# Nanobody design against L-rhamnose mutarotase

The target was L-rhamnose mutarotase from Eubacteriales, an enzyme that interconverts the anomers of L-rhamnose. The sequence used may represent one domain of it.

Target: MIRIGRTARLKPDGLEGYQRLHTAVWPQIKEVLKKAGIRNYSIFCADGLLFSYYEVEERNLGQIEKMWAENQICAEWEAEADRFREPWNPQTSQDIWKDMEPVFYLE

Starting nanobody: QVQLQESGGGLVQAGGSLRLSCAASGNTVSSYNMGWYRQAPGKEREFVAGIIINRQVAADSVKGRFTISRDNAKNTVYLQMNSLKPEDTAVYYCAAFKQFGPGVYWGQGTQVTVSS

This is the structural model for those sequences.
């Protein structure tokens, strides 16, 4: 089981729309996350930044990434969320999430 | 955008070794999660090994036998396959993708055949 942290930028005034979108997460998205074995999926916000956290078995990473990338419903969900998020470096990339380096862990 | 070209496949006897290469162009391999997948006739394409979120990962069926590595200077990813079994016979595909991003860039595939 590995722990993954990621961070993203909200657009100005994007928080309410982003929160509203997550009050009724599509059942198909929840099913994909459950089938992928993603646990403790949490998203936090402070100062216009999103922080996501989840846990997953390392051996499942390849299947999860393929499953998500090839699923049309997941693409539609990401498009809806992108209405409220913006890329970190829009001049060079359309990447929304930036991987966070783990610094400390205490079980 | 990235283009991927696999090489190194072929016929090998059980217990033997092969090294597959995936040369990338149009972008750097370090900008992507990189993976090897395989597809045997009549089966779905399955994950084999990858460098995902800067972690070297392998499917349980190949763990300890297959090793993925990356050479940034050559913009190439390798799959070292040791102790090959007939069950490893498949077309092997290189893939590049972003974590929870849309789409996967695939290579054309390279055939690996392991005889008894």
């Amino acid at each position: 089981m590995i722990r993954i942290g990621r961070t993203a930028r909200l657009k100005p005034d994007g928080l309410e729309g982003y929160q509203r979108l997550h009050t009724a997460v599509w059942p198909q998205i929840k099913e994909v996350l459950k089938k992928a074995g993603i646990r403790n999926y949490s998203i936090f916000c402070a100062d216009g930044l999103l922080f996501s956290y989840y846990e997953v078995e390392e051996r499942n990473l390849g299947q999860i990434e393929k499953m998500w990338a090839e699923n049309q419903i997941c693409a539609e969900w990401e498009a809806e969320a992108d209405r409220f998020r913006e890329p970190w470096n829009p001049q060079t990339s359309q990447d929304i999430w930036k991987d966070m380096e783990p610094v400390f862990y205490l079980e | 955008q990235v283009q991927l070209q696999e090489s190194g496949g072929g016929l090998v006897q059980a217990g033997g070794s092969l090294r597959l290469s995936c040369a990338a162009s149009g972008n750097t391999v370090s900008s992507y999660n990189m993976g090897w997948y395989r597809q045997a006739p009549g089966k779905e394409r399955e994950f084999v090994a990858g460098i995902i979120i800067n972690r070297q990962v392998a499917a349980d069926s190949v763990k300890g036998r297959f090793t993925i590595s990356r050479d940034n200077a050559k913009n190439t990813v390798y799959l070292q396959m040791n102790s090959l079994k007939p069950e490893d016979t498949a077309v092997y595909y290189c893939a590049a993708f972003k974590q929870f991003g849309p789409g996967v860039y695939w290579g054309q595939g390279t055939q690996v055949t392991v005889s008894s």

The site comprised a helical stretch around E58 to E70 of the target, together with neighboring strands and loops. Numbering runs sequentially along each chain, without an antibody scheme. Structures and binding outcomes were all computed, and nothing was measured. Each variant was built on and compared with the reference, the best design up to that point.

## The CDR3 tip and its CDR2 neighbors

With F to L at position 100 and G to R at position 101, the binder's predicted hold on the target tightened. L100 kept the phenylalanine's packing on target I38, Y54 and W68, gave up R6 and I64, and added a backbone hydrogen bond to W68. Where glycine had made little contact, R101 formed salt bridges with target E78 and D82, despite lying near R85. Both changes entered the reference.

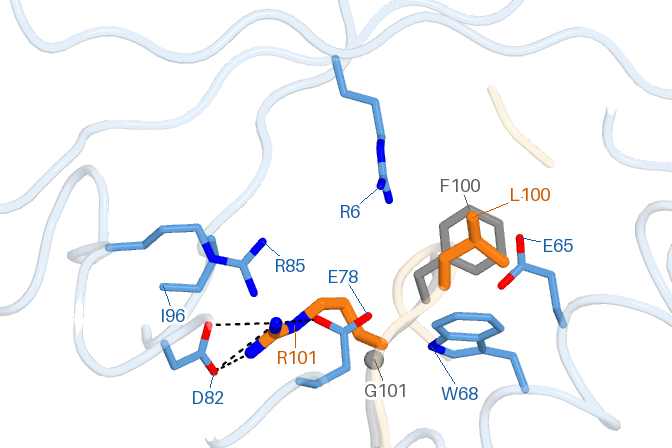
F to L at 100 and G to R at 101 near target W68, E78 and D82, with old side chains gray, new ones orange and target residues blue. Only one of the repeated predictions is pictured each time, with dashes for its possible hydrogen bonds; the text follows the consensus of the predictions, so the two can differ.

R to Y at position 55 and R to E at position 101 strongly disfavored predicted binding. Y55 still packed on target I2 but lost the salt bridge to E58. The glutamate gave up target E78 and D82 and settled against W97, near the like-charged D95. Removing positive charge from two acidic patches probably hurt.

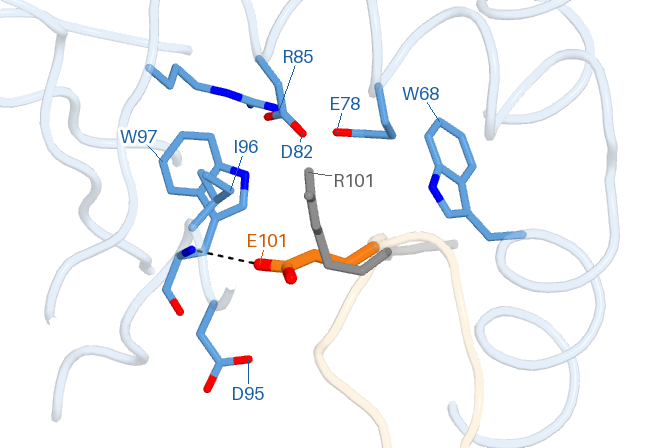
R to E at 101, with target E78, D82, D95 and W97.

The variant with I to V at position 53, Q to L at position 99 and V to I at position 104 was predicted to bind more strongly than the reference. V53 packed on target D99 instead of I4. L99 traded a hydrogen bond to target Y54 for packing on I4 and D99, and the longer I104 reached target K66 and A69. Binder N33 and N54 also gained hydrogen bonds to target D99 and E101, respectively. All three changes were carried forward, their separate contributions unknown.

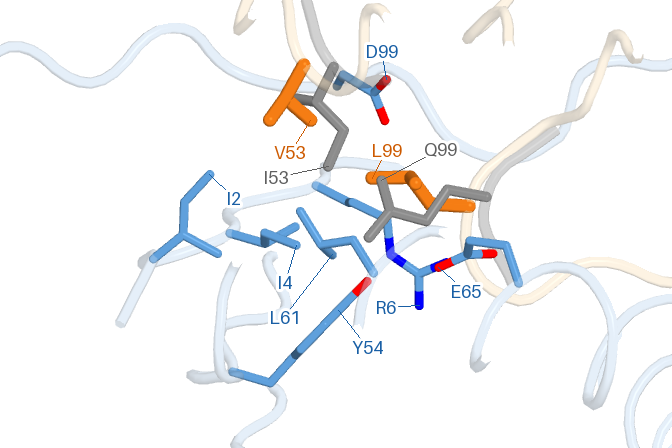
Q to L at 99 and I to V at 53, with target I4, Y54 and D99.

Put simply, V to A at position 53, L to Y at position 100 and R to N at position 101 made the modelled binder stick far less tightly. A53 and N101 scarcely reached the target, and the salt bridges to its E78 and D82 vanished. The bulkier, more polar Y100 kept target W68 but left I38 and Y54.

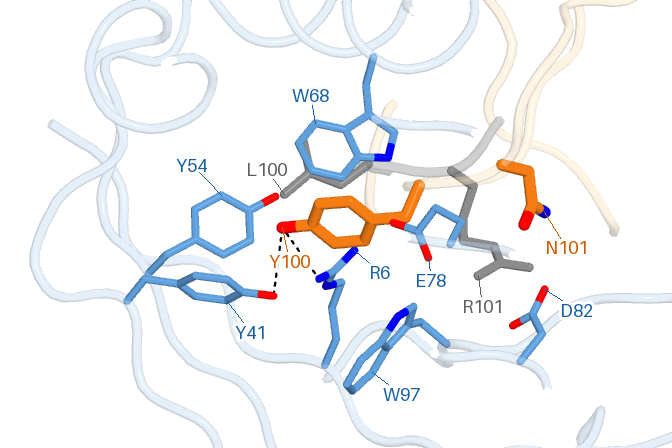
L to Y at 100 and R to N at 101, with target Y54, W68, E78 and D82.

## CDR2 position 55 and the length of CDR3

The variant with R to A at position 55 and F to M at position 97 performed far worse than the reference in prediction. M97 packed on target E65, as phenylalanine had. Alanine lost the salt bridge to target E58 and only grazed I2, making it the likelier cause.

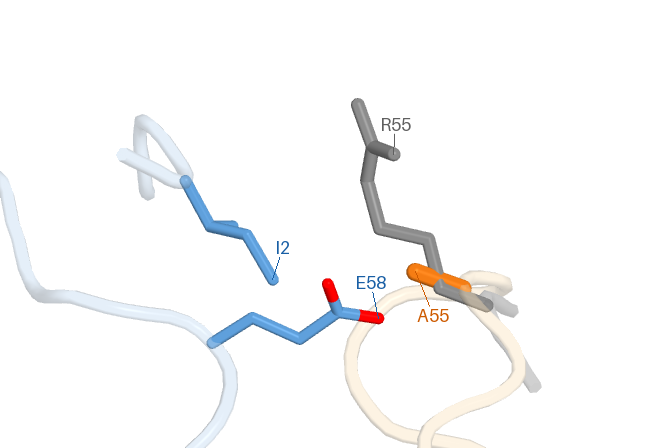
R to A at 55, with target I2 and E58.

For R to K at position 55, L to F at position 99 and L to V at position 100, predicted binding deteriorated sharply. The replaced residues had engaged target E58, I4 and W68, among others, but the variant could not be placed reliably, so no new contacts explained the result.

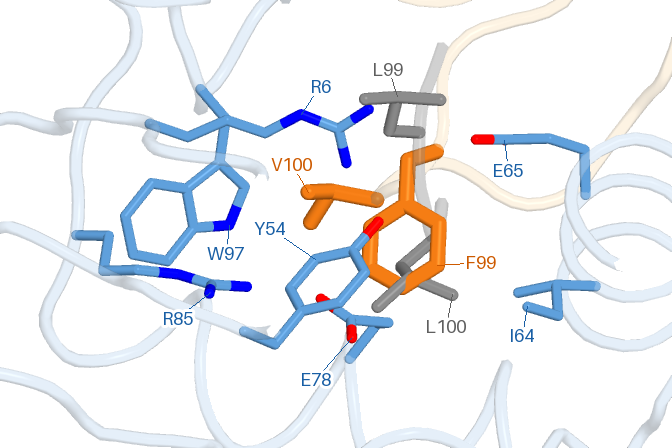
L to F at 99 and L to V at 100, with target R6, Y54 and E65.

With L to F at position 99, P to S at position 102 and G to T at position 103, the computed hold loosened. F99 extended its packing to target Y54, L61 and I64, and S102 added hydrogen bonds to A75 and E78, where proline had only packed. T103, however, lost glycine's backbone hydrogen bond to target A69. Replacing proline and glycine may have disturbed the loop's shape.

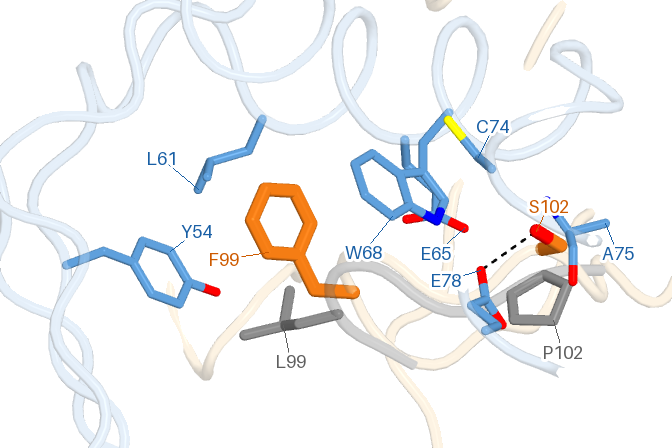
L to F at 99 and P to S at 102, with target Y54, L61, A75 and E78.

R to K at position 55 and G to M at position 103 disfavored predicted binding. Despite its charge, the shorter lysine kept only target I2 and missed E58. M103 lost the backbone bond to target A69, again suggesting a turn that suited glycine.

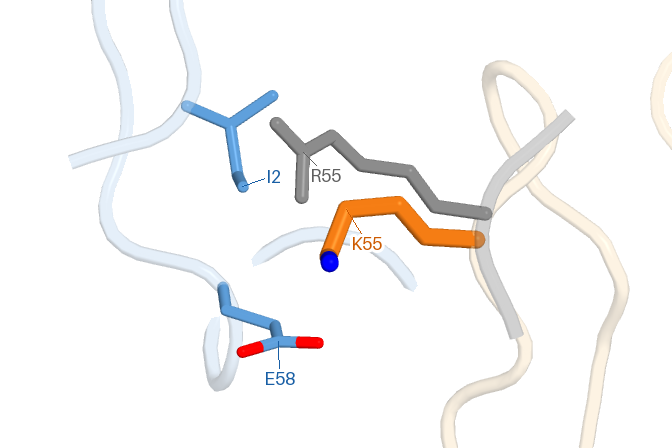
R to K at 55, with target I2 and E58.

The variant with L to S at position 99, L to T at position 100 and I to G at position 104 was predicted to bind far more weakly. S99 hydrogen-bonded to target R6 but lost leucine's packing. T100 left target I38, Y54 and W68 for W97, and G104 no longer packed on K66 or A69. Binder R101 also lost target E78. The smaller residues probably could not seat the loop.

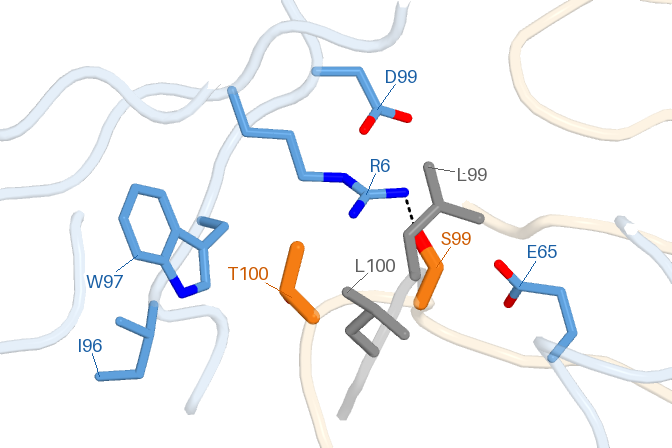
L to T at 100 and L to S at 99, with target R6, E65 and W97 and the old binder superimposed on the new pose.

F to I at position 97, L to V at position 100 and I to R at position 104 made the modelled binder stick much less tightly. The old side chains had lain on target E65, W68 and K66, respectively. No trustworthy pose emerged, leaving the cause unresolved.

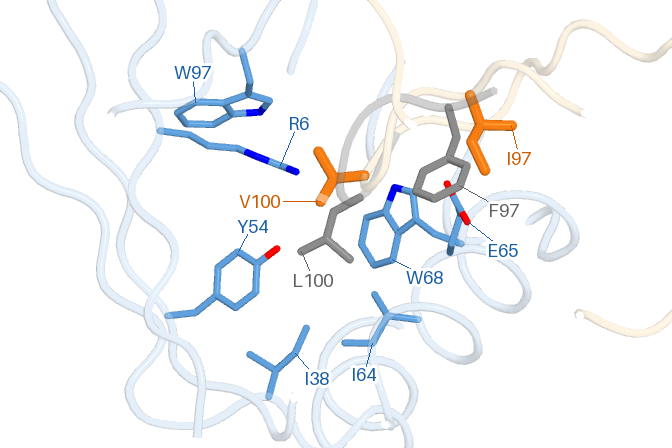
L to V at 100 and F to I at 97, with target I38, Y54, E65 and W68.

## Around target D95, D99 and the helix

With N to D at position 33 and L to Q at position 99, the variant performed worse than the reference in prediction. D33 replaced a hydrogen bond to target D99 with a probably repulsive pairing of like charges. The glutamine regained its hydrogen bond to target Y54 but lacked leucine's packing on I4 and D99.

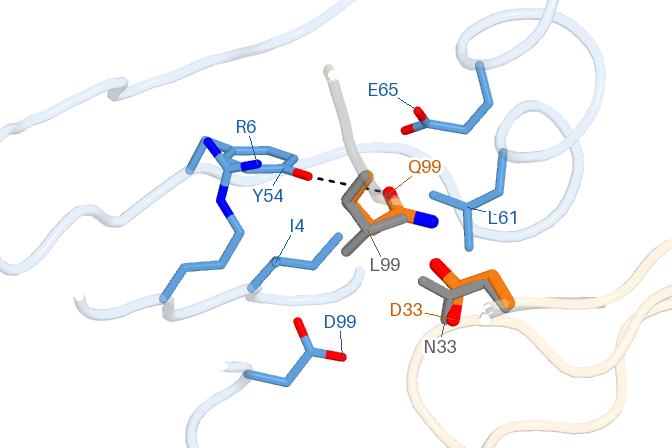
L to Q at 99 and N to D at 33, with target I4, Y54 and D99.

For F to Y at position 97, K to Y at position 98 and R to W at position 101, predicted binding fell steeply. Y97 stayed on target E65, while Y98 exchanged the salt bridge to D95 for packing on Q94. W101 packed broadly on target E78, R85, I96 and W97, but aromatic surface apparently could not replace the charge pairs.

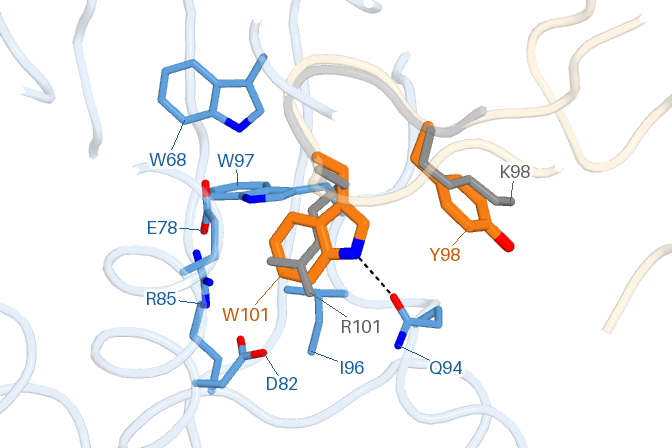
R to W at 101 and K to Y at 98, with target E78, D82, Q94 and W97.

With V to R at position 53, N to R at position 54 and R to N at position 55, the predicted hold loosened. The new arginines formed salt bridges with target D99 and E101, upgrading packing and a hydrogen bond to charge pairs. These apparently did not compensate for N55 losing target E58 and I2, and binder N33 and L99 losing target D99.

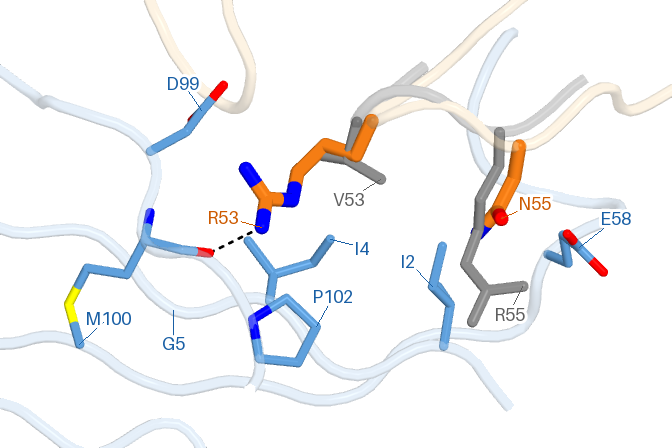
V to R at 53 and R to N at 55, with target I2, E58 and D99.

R to W at position 55, L to K at position 99 and I to F at position 104 heavily disfavored computed binding. K99 gained a salt bridge to target D99, and F104 added packing on E65. W55 kept target I2 but lost E58. That loss, or lysine's proximity to target R6, may have outweighed the gains.

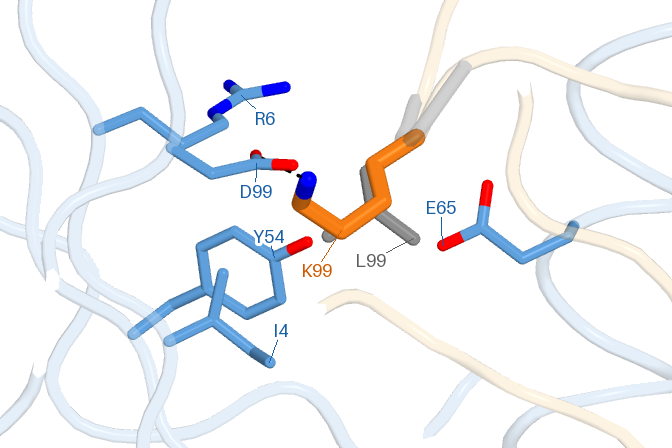
L to K at 99, with target I4, R6 and D99.

The variant with V to R at position 53 and L to K at position 99 was predicted to bind far more weakly. The pose shifted. R53 formed salt bridges with target E65 and D99 but approached the positive R6, while K99 abandoned leucine's contacts for target D95. Binder K98 lost its salt bridge there, suggesting that the added charges displaced existing pairings.

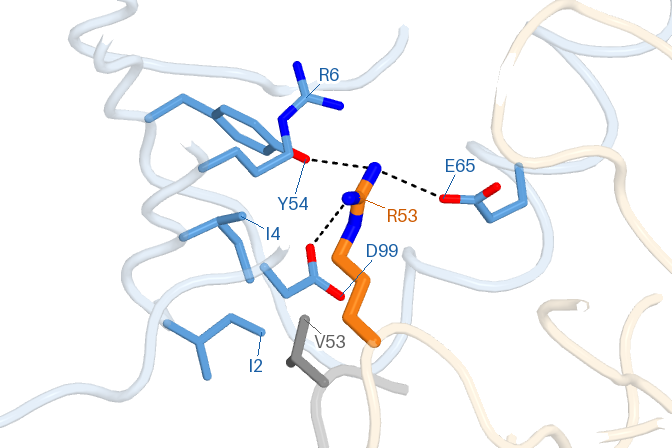
V to R at 53, with target R6, E65 and D99.

F to W at position 97, G to Q at position 103 and I to V at position 104 made the modelled binder stick far less tightly. W97 remained on target E65, but Q103 lost the backbone bond to A69, and V104 moved from K66 and A69 to E65. Framework Y37 also left target G62, suggesting a wider misfit along the helix.

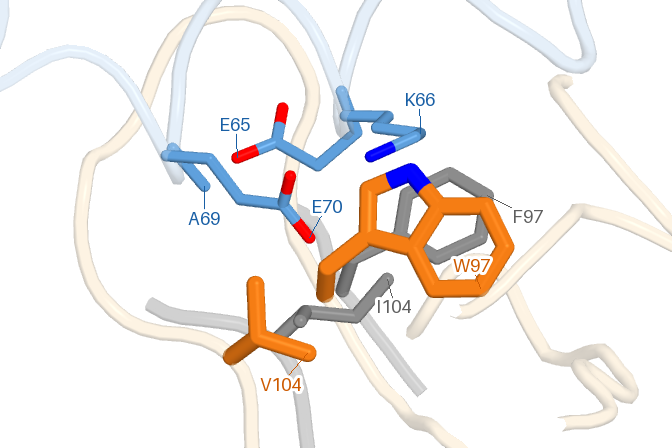
I to V at 104 and F to W at 97, with target E65, K66 and A69.

The variant with K to Q at position 98 and L to F at position 100 performed far worse in prediction. Phenylalanine kept leucine's contacts and added target I64, whereas neutral Q98 lost the salt bridge to target D95. That loss was the likelier cause, although several binder contacts with target D99 also disappeared.

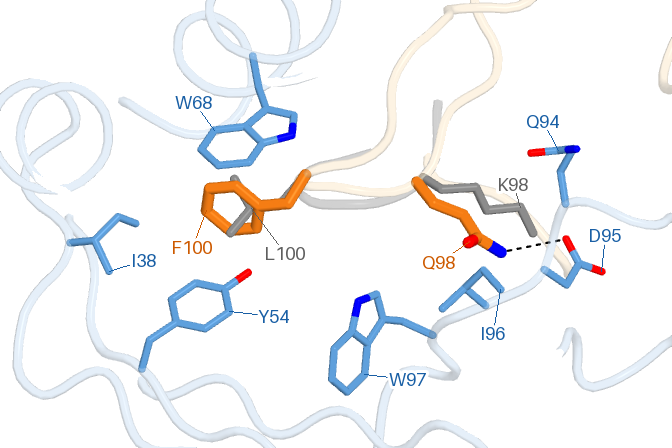
L to F at 100 and K to Q at 98, with target I38, Y54, W68 and D95.

## What the predictions favor

The best design was the third variant, carrying V53, L99, L100, R101 and I104. It was predicted to bind far better than the start, with a confidently modelled interface.

Final nanobody: QVQLQESGGGLVQAGGSLRLSCAASGNTVSSYNMGWYRQAPGKEREFVAGIIVNRQVAADSVKGRFTISRDNAKNTVYLQMNSLKPEDTAVYYCAAFKLLRPGIYWGQGTQVTVSS

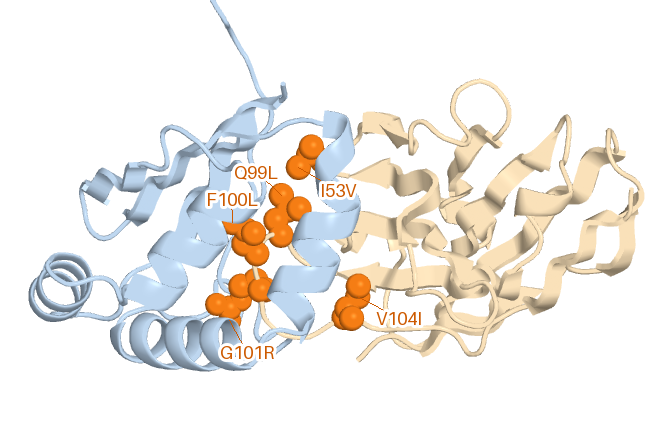
The final complex, with the target pale blue, the binder pale orange and side chains differing from the start as orange spheres.

No change was tested alone, so these preferences are inferences. The predictions favored positive side chains at three binder positions: R55 facing target E58, K98 facing D95, and R101 facing E78 and D82. Between these charge pairs they favored medium-sized nonpolar residues, with L99 on target I4, L100 on I38, Y54 and W68, and I104 on K66 and A69. G103 supplied a backbone bond to target A69, while binder F97 and the unchanged framework residues Y37, R45, F47 and W106 rested on the helix.

The predictions argued against replacing those three charged residues, even with lysine at 55, and against a side chain at 103, small residues at 100, lysine at 99 or an acid at 33. Extra contacts did not rescue variants that gave up these features.